Interviewer: An arginine in a small, glycine-rich loop marks this site on an HTH gntR-type domain-containing protein.

The target sequence is: MVRVDPNSSVPPFEQVRTAYAERINDGTLPVGAKLPTVRKLAEDLGIAPNTVAKAYRELEEAGLIETRGRAGTFVSAVGDESRERARQAAADYAALTRKLGLGRDEAKAIVDAALG

The starting minibinder, 66 residues long, is: SAEREEAVRALIRVLAEFVKVARRRGGLTPDQLYELVEAIFFKHLPDSSDDEFEEAWFRIEALASQ

Backbone model:
């Protein structure tokens, strides 16, 4: 269940975005699952609807959710598996660079060269 | 229907211009602007769902940012 901590230094919209991104990425919220309406989630969390709308927009821009008009907003099938695999590969790379003692700048440069 | 879809598109364009003007002038918080646009949308399209307004808002915001 998504929660917002009003005492956190993290803005509420970022808390919502991150909570949904994590649930989508770990499969708790599966591909094709419907998200609550902006109005409904805003009421449940006690925050402004615009705050939820901003979080949803960022999730959509990241390719994690998609709107389907009247049908609602859903976890995106397109790119979900690819993004999860890329995210895991990046985590594995980060772990390897730490084990090897590479600095942050050198680790980034290696990735930049690989991307071309 | 096709006619209703055209009415929705026209309203979105008008509301996008309203948002541009309101942001430029100031005096409304982002939350107040959202609520006002929502109220106008449902006044003109009272049979709409929350999901329909949600999609409309994203289109309004995209147009207003151009």
């Amino acid at each position: 269940m998504v929660r917002v901590d009003p005492n956190s230094s993290v803005p509420p919209f970022e808390q919502v975005r991150t909570a949904y991104a994590e649930r989508i990425n770990d499969g708790t919220l599966p591909v094709g699952a419907k998200l609550p309406t902006v109005r409904k989630l805003a009421e449940d969390l006690g925050i402004a609807p615009n705050t939820v709308a901003k979080a949803y927009r960022e999730l959509e821009e990241a390719g994690l959710i998609e709107t389907r008009g009247r049908a609602g907003t859903f976890v995106s099938a397109v790119g979900d598996e690819s993004r999860e695999r890329a995210r895991q590969a990046a985590a594995d790379y980060a772990a390897l660079t730490r084990k090897l003692g590479l600095g942050r700048d050198e680790a980034k440069a290696i990735v930049d060269a690989a991307l071309g | 229907s096709a006619e209703r879809e055209e009415a929705v598109r026209a309203l979105i364009r008008v509301l996008a211009e309203f948002v541009k003007v309101a942001r430029r002038r100031g005096g409304l918080t982002p939350d107040q602007l959202y609520e006002l646009v929502e109220a106008i949308f449902f006044k003109h399209l009272p049979d709409s769902s929350d999901d329909e307004f949600e999609e409309a808002w994203f289109r309004i915001e995209a147009l207003a940012s151009q």

How do they meet?

Designer: All the structures and binding effects here come from calculation, not experiment. That arginine is the target's Arg70. The binder's third helix runs past it and reaches the target's Lys34, Val38, Tyr56 and Arg57, while the second helix faces target Arg39, Pro49, Asn50 and Ala53. Each mutant is compared with the template, meaning the best design so far.

Interviewer: What does D51S do in the third helix?

Designer: It is predicted to destabilize the complex. The binder's Asp51 forms a salt bridge with target Lys34 and rests against Arg70 and Gly72. Serine cannot supply that charge, which may explain the loss, but the mutant cannot be placed reliably on the target.

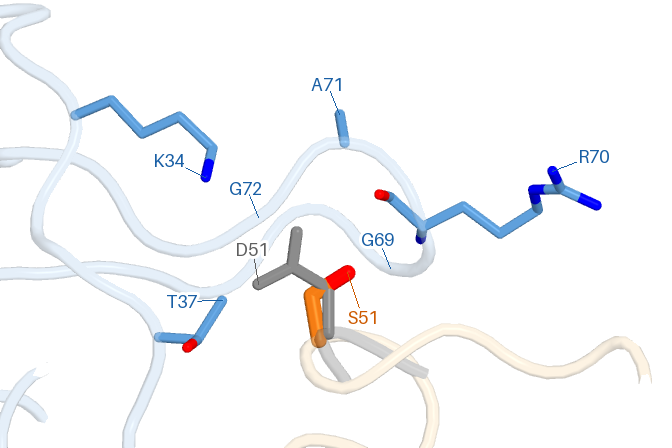
D51S overlaid on the template's pose, with the old side chain gray, the new one orange, and target residues including Lys34, Arg70 and Gly72 blue. Each close-up shows one of several predicted models, with close polar atoms joined by dashes; some don't hold up in repeat predictions, and the text doesn't count them.

Interviewer: And A62D, near the end of that helix?

Designer: This mutant is predicted to bind more tightly and becomes the template. The binder's Ala62 only grazes target Arg57, whereas aspartate forms a salt bridge with it. That pairing probably supplies the gain, although contacts also shift at binder Glu54, Glu55 and Glu61.

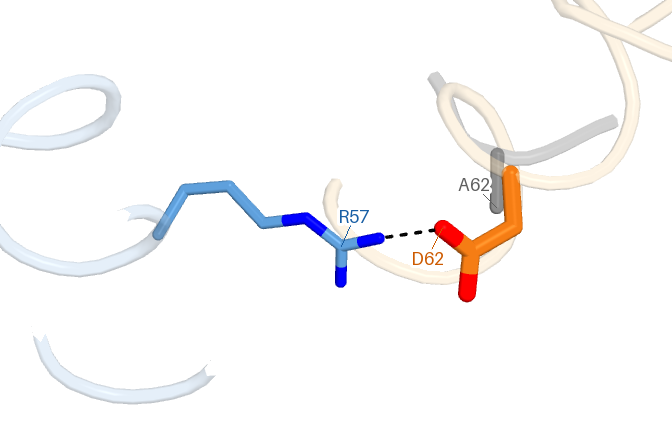
A62D beside the target's Arg57.

Interviewer: What about E54D, also in the third helix?

Designer: The calculation strongly favors it, so it is carried forward with A62D. The binder's Glu54 touches target Thr37 and Val38 and hydrogen-bonds to the Val38 backbone. Aspartate keeps the Val38 interactions, and binder Phe58 gains contact with target Glu60. Those changes hardly explain so large a gain. Perhaps the shorter side chain makes the same bond with less strain and less freedom to lose.

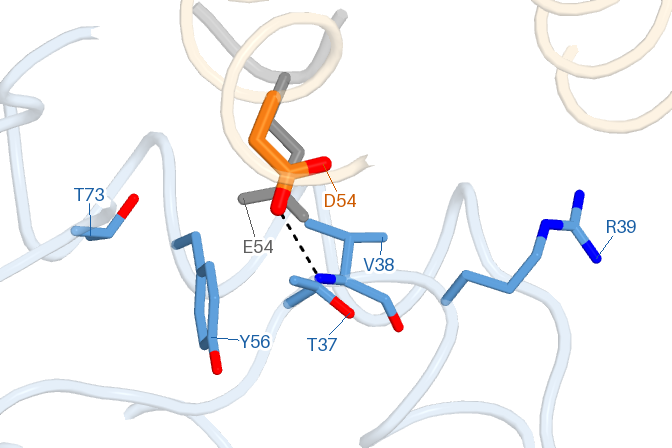
E54D with target Thr37, Val38, Arg39, Tyr56 and Thr73.

Interviewer: How does D47Q fare, in the loop before that helix?

Designer: It scores about level with the template, which stays. The backbone of binder Asp47 hydrogen-bonds to target Arg70, while glutamine makes no lasting contact. That bond appears dispensable.

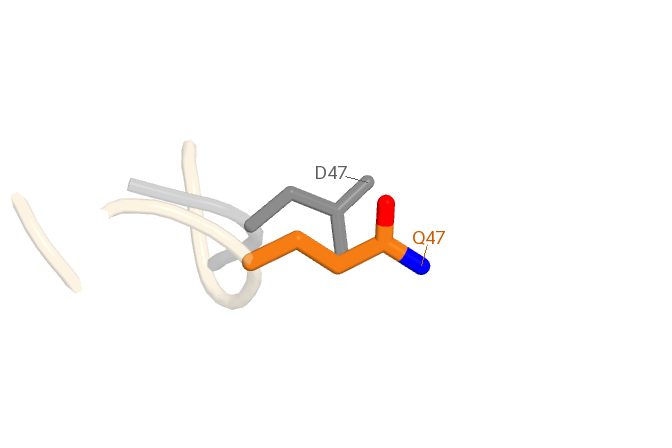
D47Q, with no target residue near enough to show.

Interviewer: What happens with D31L in the second helix?

Designer: Predicted binding hardly changes, and the edit is not kept. The binder's Asp31 hydrogen-bonds to target Asn50, whereas leucine lies against Ala48, Pro49 and Asn50. The salt bridge from binder Glu35 to target Arg39 also goes, so added packing may simply offset lost polar interactions.

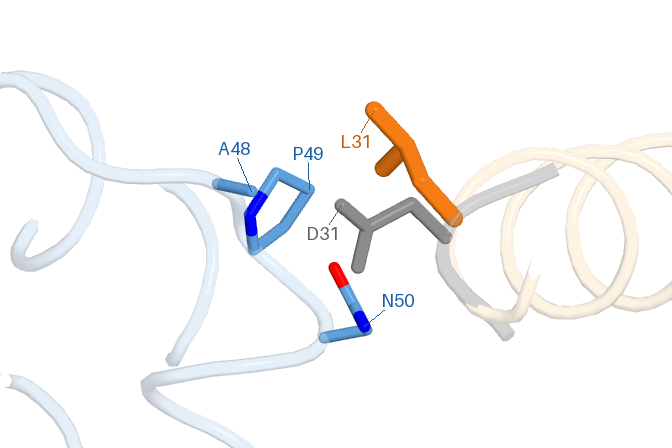
D31L next to target Ala48, Pro49 and Asn50.

Interviewer: Back in the third helix, what about D54M?

Designer: It scores far below the template. Methionine still touches target Val38 but loses the hydrogen bond that binder Asp54 makes to its backbone. The salt bridge between binder Asp51 and target Lys34 disappears too. Nonpolar contact seems a poor substitute for a well-placed hydrogen-bond acceptor.

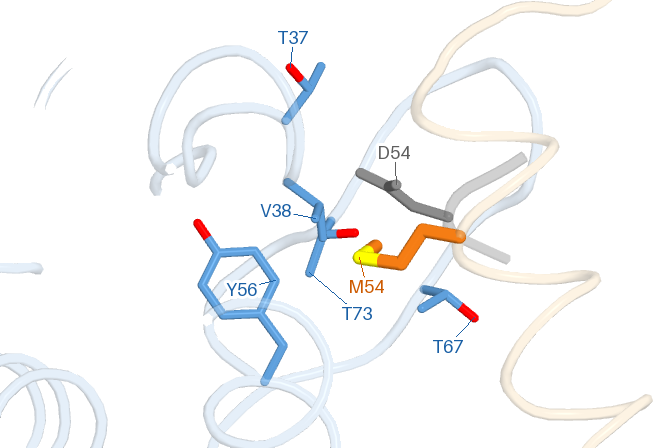
D54M among target Thr37, Val38, Tyr56, Thr67 and Thr73.

Interviewer: And D54W?

Designer: That mutant is predicted to bind much more weakly. Tryptophan spreads over target Val38, Tyr56, Arg57 and Glu60 and hydrogen-bonds to Thr73. Yet the bond to the Val38 backbone and the bridge to target Lys34 are again missing, and binder Phe58 leaves target Tyr56. The bulky ring probably gains its contacts at the expense of more valuable ones, so Asp54 stays in the binder.

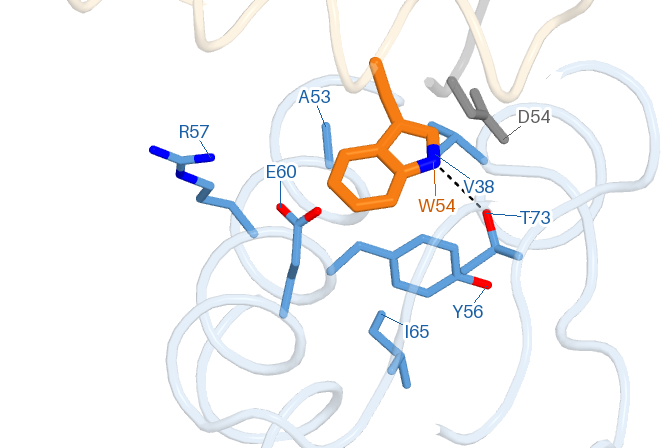
D54W with target residues including Val38, Tyr56, Arg57, Glu60 and Thr73.

Interviewer: One helical turn along, what does F58Q do?

Designer: It is predicted to destabilize the complex greatly. The ring of binder Phe58 lies against target Tyr56, Arg57, Glu60 and Thr67. Glutamine retains only Arg57 and Glu60. A polar amide is presumably a poor cover for the tyrosine ring and the threonine's nonpolar surface.

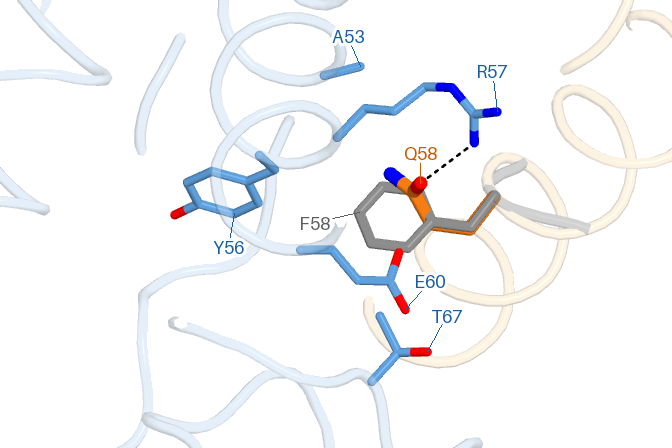
F58Q facing target Ala53, Tyr56, Arg57, Glu60 and Thr67.

Interviewer: How about D31N in the second helix?

Designer: The calculation has no real preference, so the template stands. Where the binder's aspartate hydrogen-bonds to target Asn50, asparagine bonds to that residue's backbone and touches both it and Ala48. A negative charge looks unnecessary here.

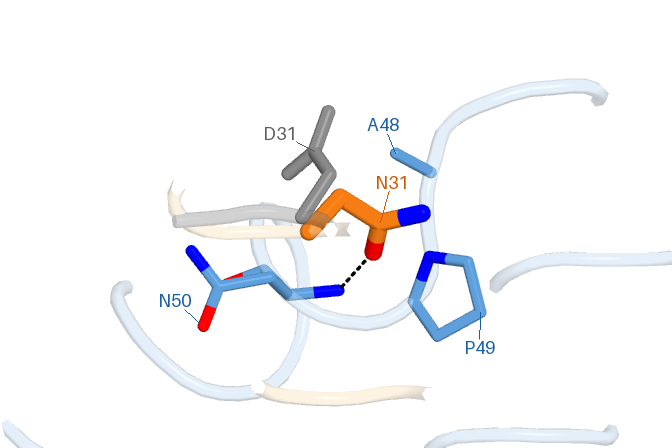
D31N alongside target Ala48, Pro49 and Asn50.

Interviewer: What comes of E55Y in the third helix?

Designer: It is predicted to stabilize the complex, and it joins A62D+E54D in the template. The binder's Glu55 touches target Thr67 and hydrogen-bonds to it and to the Gly69 backbone. Tyrosine gives up those bonds and settles against both residues. Glycine leaves its backbone accessible, so a broad ring may suit this surface. The gain comes even though binder Glu52 loses its salt bridge to target Arg70.

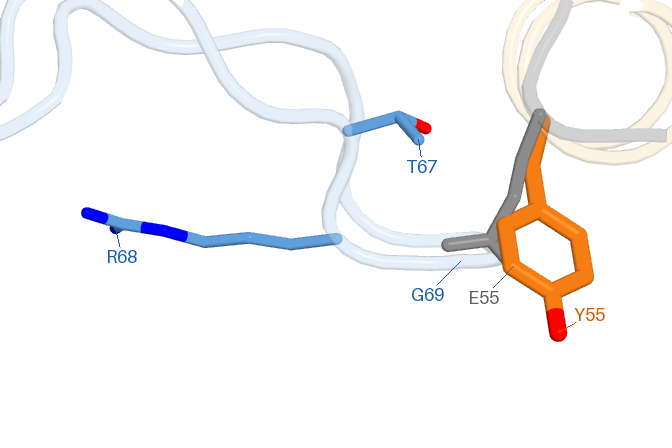
E55Y beside target Thr67, Arg68 and Gly69.

Interviewer: And Y34T, in the second helix?

Designer: It is heavily disfavored by the calculation. The binder's Tyr34 covers target Pro49, Asn50 and Ala53. The mutant has no dependable modelled arrangement, so its contacts are unknown, but threonine is probably too short to span that patch. Its branched side chain is also less suited to a helix.

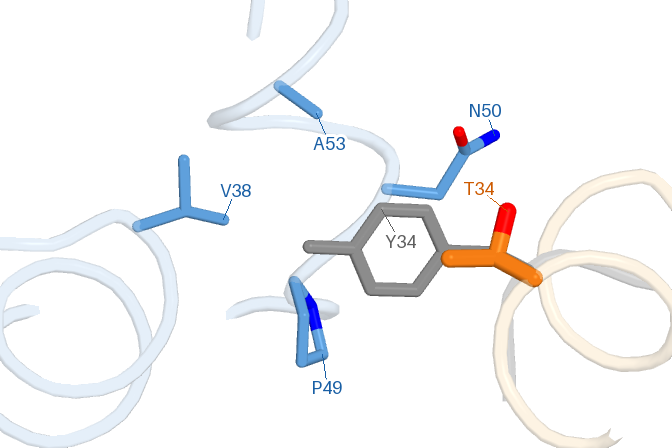
Y34T overlaid on the template's pose, near target Val38, Pro49, Asn50 and Ala53.

Interviewer: What does D31R do?

Designer: Predicted binding is far weaker. In this template, binder Asp31 only brushes target Ala48 and Asn50, and with arginine the binder's placement becomes uncertain. Since leucine and asparagine are tolerated, losing the acid is an unlikely cause. Arginine's length or positive charge may fit badly at the start of this target helix.

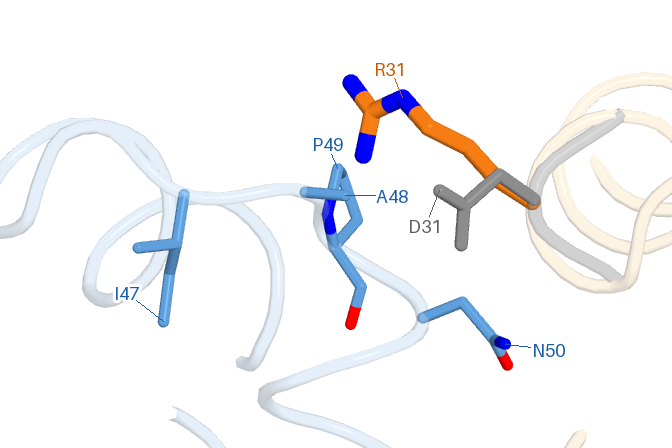
D31R overlaid on the template's pose, by target Ile47, Ala48, Pro49 and Asn50.

Interviewer: Returning to the third helix, how does D51L compare?

Designer: It scores below the template. The binder's Asp51 pairs with target Lys34 and touches Ala71 and Gly72. Leucine reaches target Thr37, Arg70 and Ala71 but cannot form the salt bridge, and other contacts around Arg70 rearrange. With serine and leucine both disfavored, the charge is probably what counts.

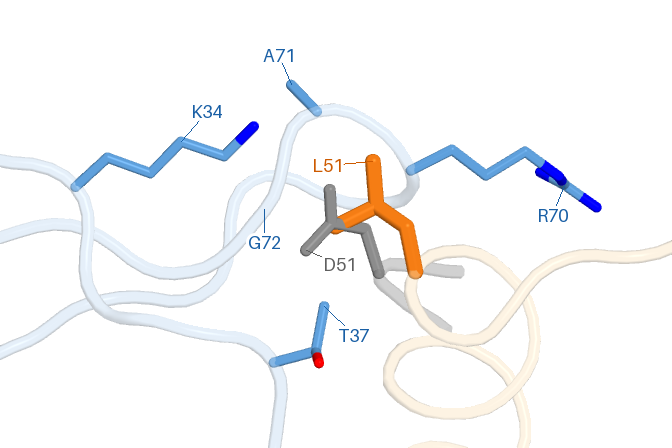
D51L amid target Lys34, Thr37, Arg70, Ala71 and Gly72.

Interviewer: And R59K, farther along?

Designer: It is predicted to bind about as tightly, and the template is unchanged. The binder's Arg59 forms a salt bridge with target Glu60 but also sits near the positive Arg57. Lysine engages neither consistently, so an attraction and a repulsion may vanish together.

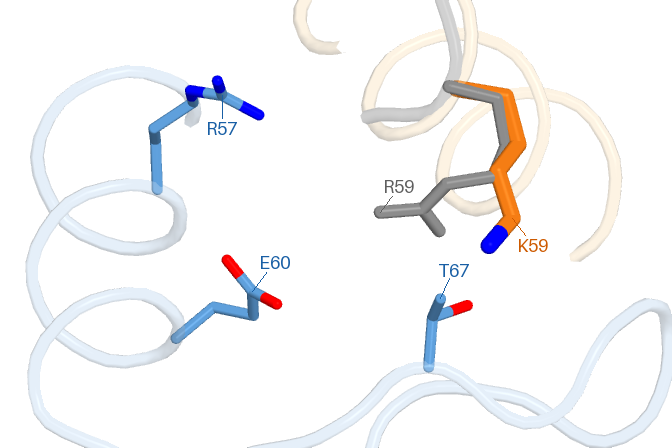
R59K with target Arg57, Glu60 and Thr67.

Interviewer: What about its neighbor, with F58V?

Designer: That scores roughly the same as the template and is not adopted. The binder's Phe58 now contacts target Tyr56, Glu60 and Thr67, and its backbone hydrogen-bonds to Arg57. Valine merely skims Arg57 and Thr67, so the contacts do not explain the tolerance. Set beside glutamine, it suggests that being nonpolar matters more here than being large.

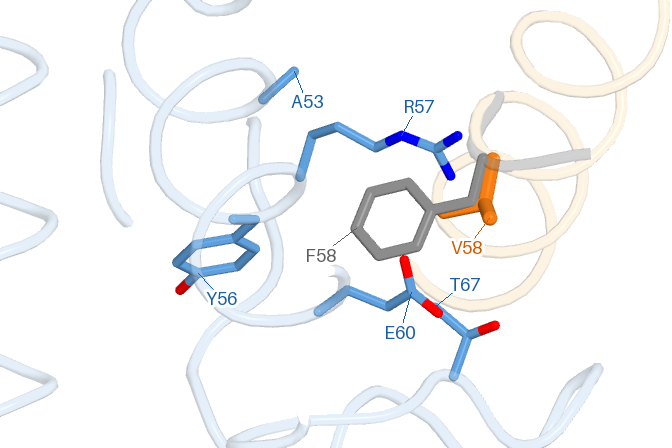
F58V opposite target Ala53, Tyr56, Arg57, Glu60 and Thr67.

Interviewer: And F58D?

Designer: The calculation puts it far below the template. In place of the ring's contacts with target Tyr56, Glu60 and Thr67, there is no trustworthy binding geometry to inspect. Aspartate would bring a charge onto a partly nonpolar patch, close to the negative Glu60. That fits the apparent preference for a hydrophobic side chain.

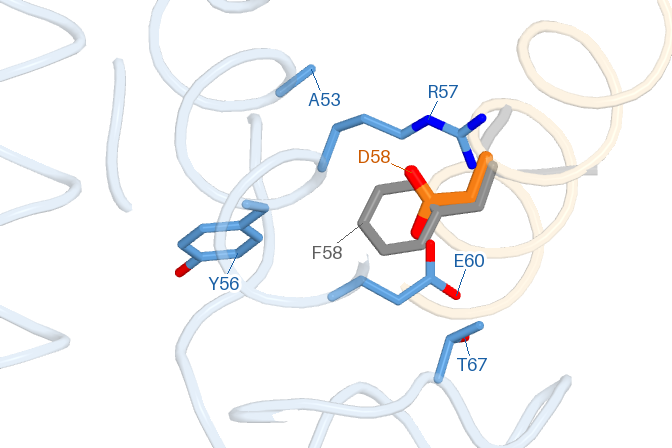
F58D overlaid on the template's pose, with target Ala53, Tyr56, Arg57, Glu60 and Thr67.

Interviewer: What is the effect of E61Q, a turn later?

Designer: It is neither favored nor disfavored, so glutamate stays. The binder's Glu61 leans on target Arg57 without a salt bridge in this template. Glutamine makes only glancing contact, while binder Phe58 regains its packing against Arg57. This acid seems to contribute little.

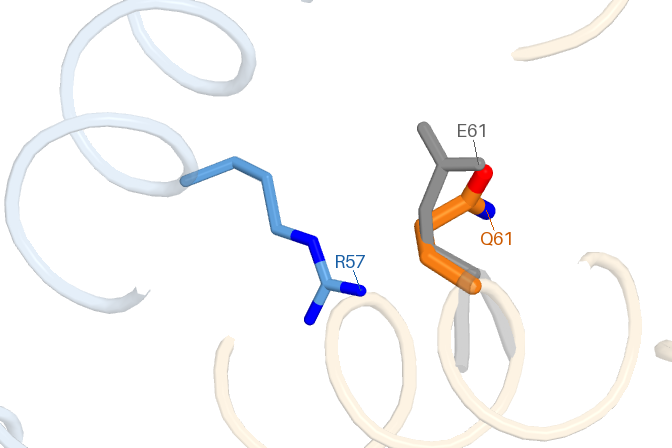
E61Q near the target's Arg57.

Interviewer: How does E52N do, early in the same helix?

Designer: It is predicted to bind far more weakly. Both the binder's Glu52 and the asparagine touch target Arg70, so the local contacts offer little explanation. Elsewhere, binder Tyr55 loses target Thr67 and binder Glu61 loses target Arg57, although binder Glu5 gains a salt bridge to Arg70. Removing the negative charge beside that arginine may alter how the helix sits.

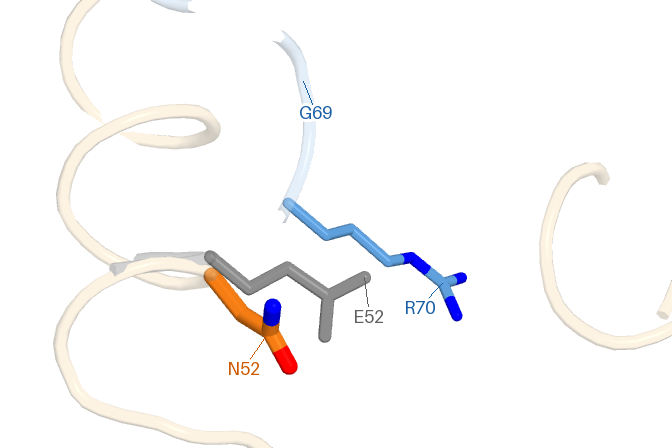
E52N next to target Gly69 and Arg70.

Interviewer: And E38K in the second helix?

Designer: A large destabilization is predicted. The binder's Glu38 forms a salt bridge with target Arg39, whereas lysine scarcely meets it, and binder Tyr34 loses contact with target Ala53. The likely cause is that reversing the charge turns attraction into repulsion.

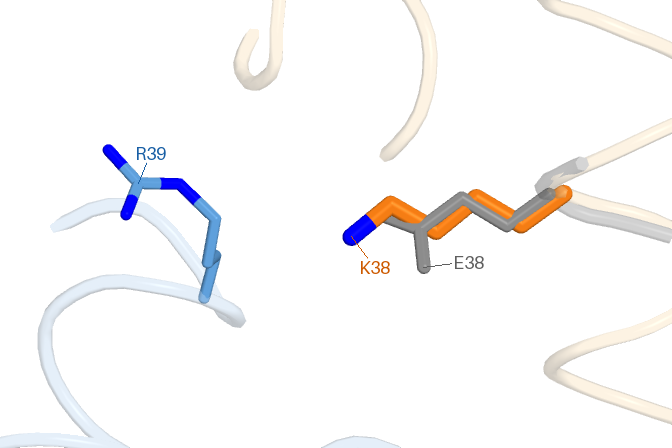
E38K beside the target's Arg39.

Interviewer: Which design ranks highest overall?

Designer: It is A62D+E54D+E55Y, which is predicted to bind far more tightly than the start and has a confidently modelled interface.

Its sequence is: SAEREEAVRALIRVLAEFVKVARRRGGLTPDQLYELVEAIFFKHLPDSSDDEFDYAWFRIEDLASQ

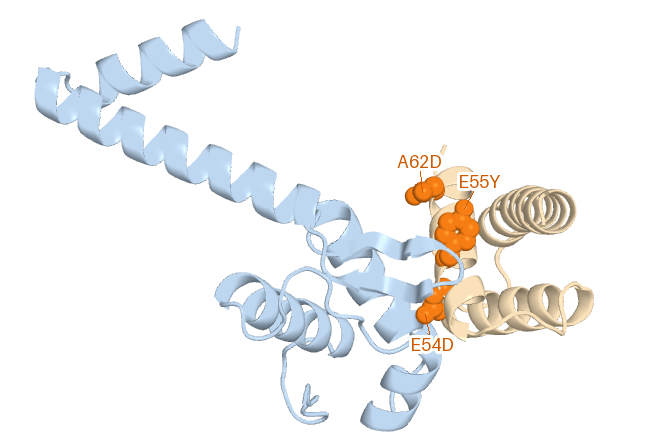
The whole final complex, with the target pale blue, the binder pale orange and the side chains of A62D+E54D+E55Y as orange spheres.

Interviewer: So what does this target want from a binder?

Designer: The predictions favor acids facing its basic residues: binder Glu38 at target Arg39, Asp51 at Lys34, Glu52 by Arg70 and Asp62 at Arg57. At binder position 54 they strongly favor a short aspartate bonded to the target's Val38 backbone. They also favor aromatic or nonpolar cover among those charges, with binder Tyr34 over target Pro49 and Ala53, binder Tyr55 over target Thr67 and Gly69, and phenylalanine or valine at binder position 58.

Binder positions 47, 59 and 61 tolerate the edits tried, and 31 accepts leucine or asparagine. The things to avoid, by these predictions, are a positive side chain at 31 or 38, a small one at 34, a bulky hydrophobic one at 54, a polar one at 58, and removal of the acid at 51 or 52.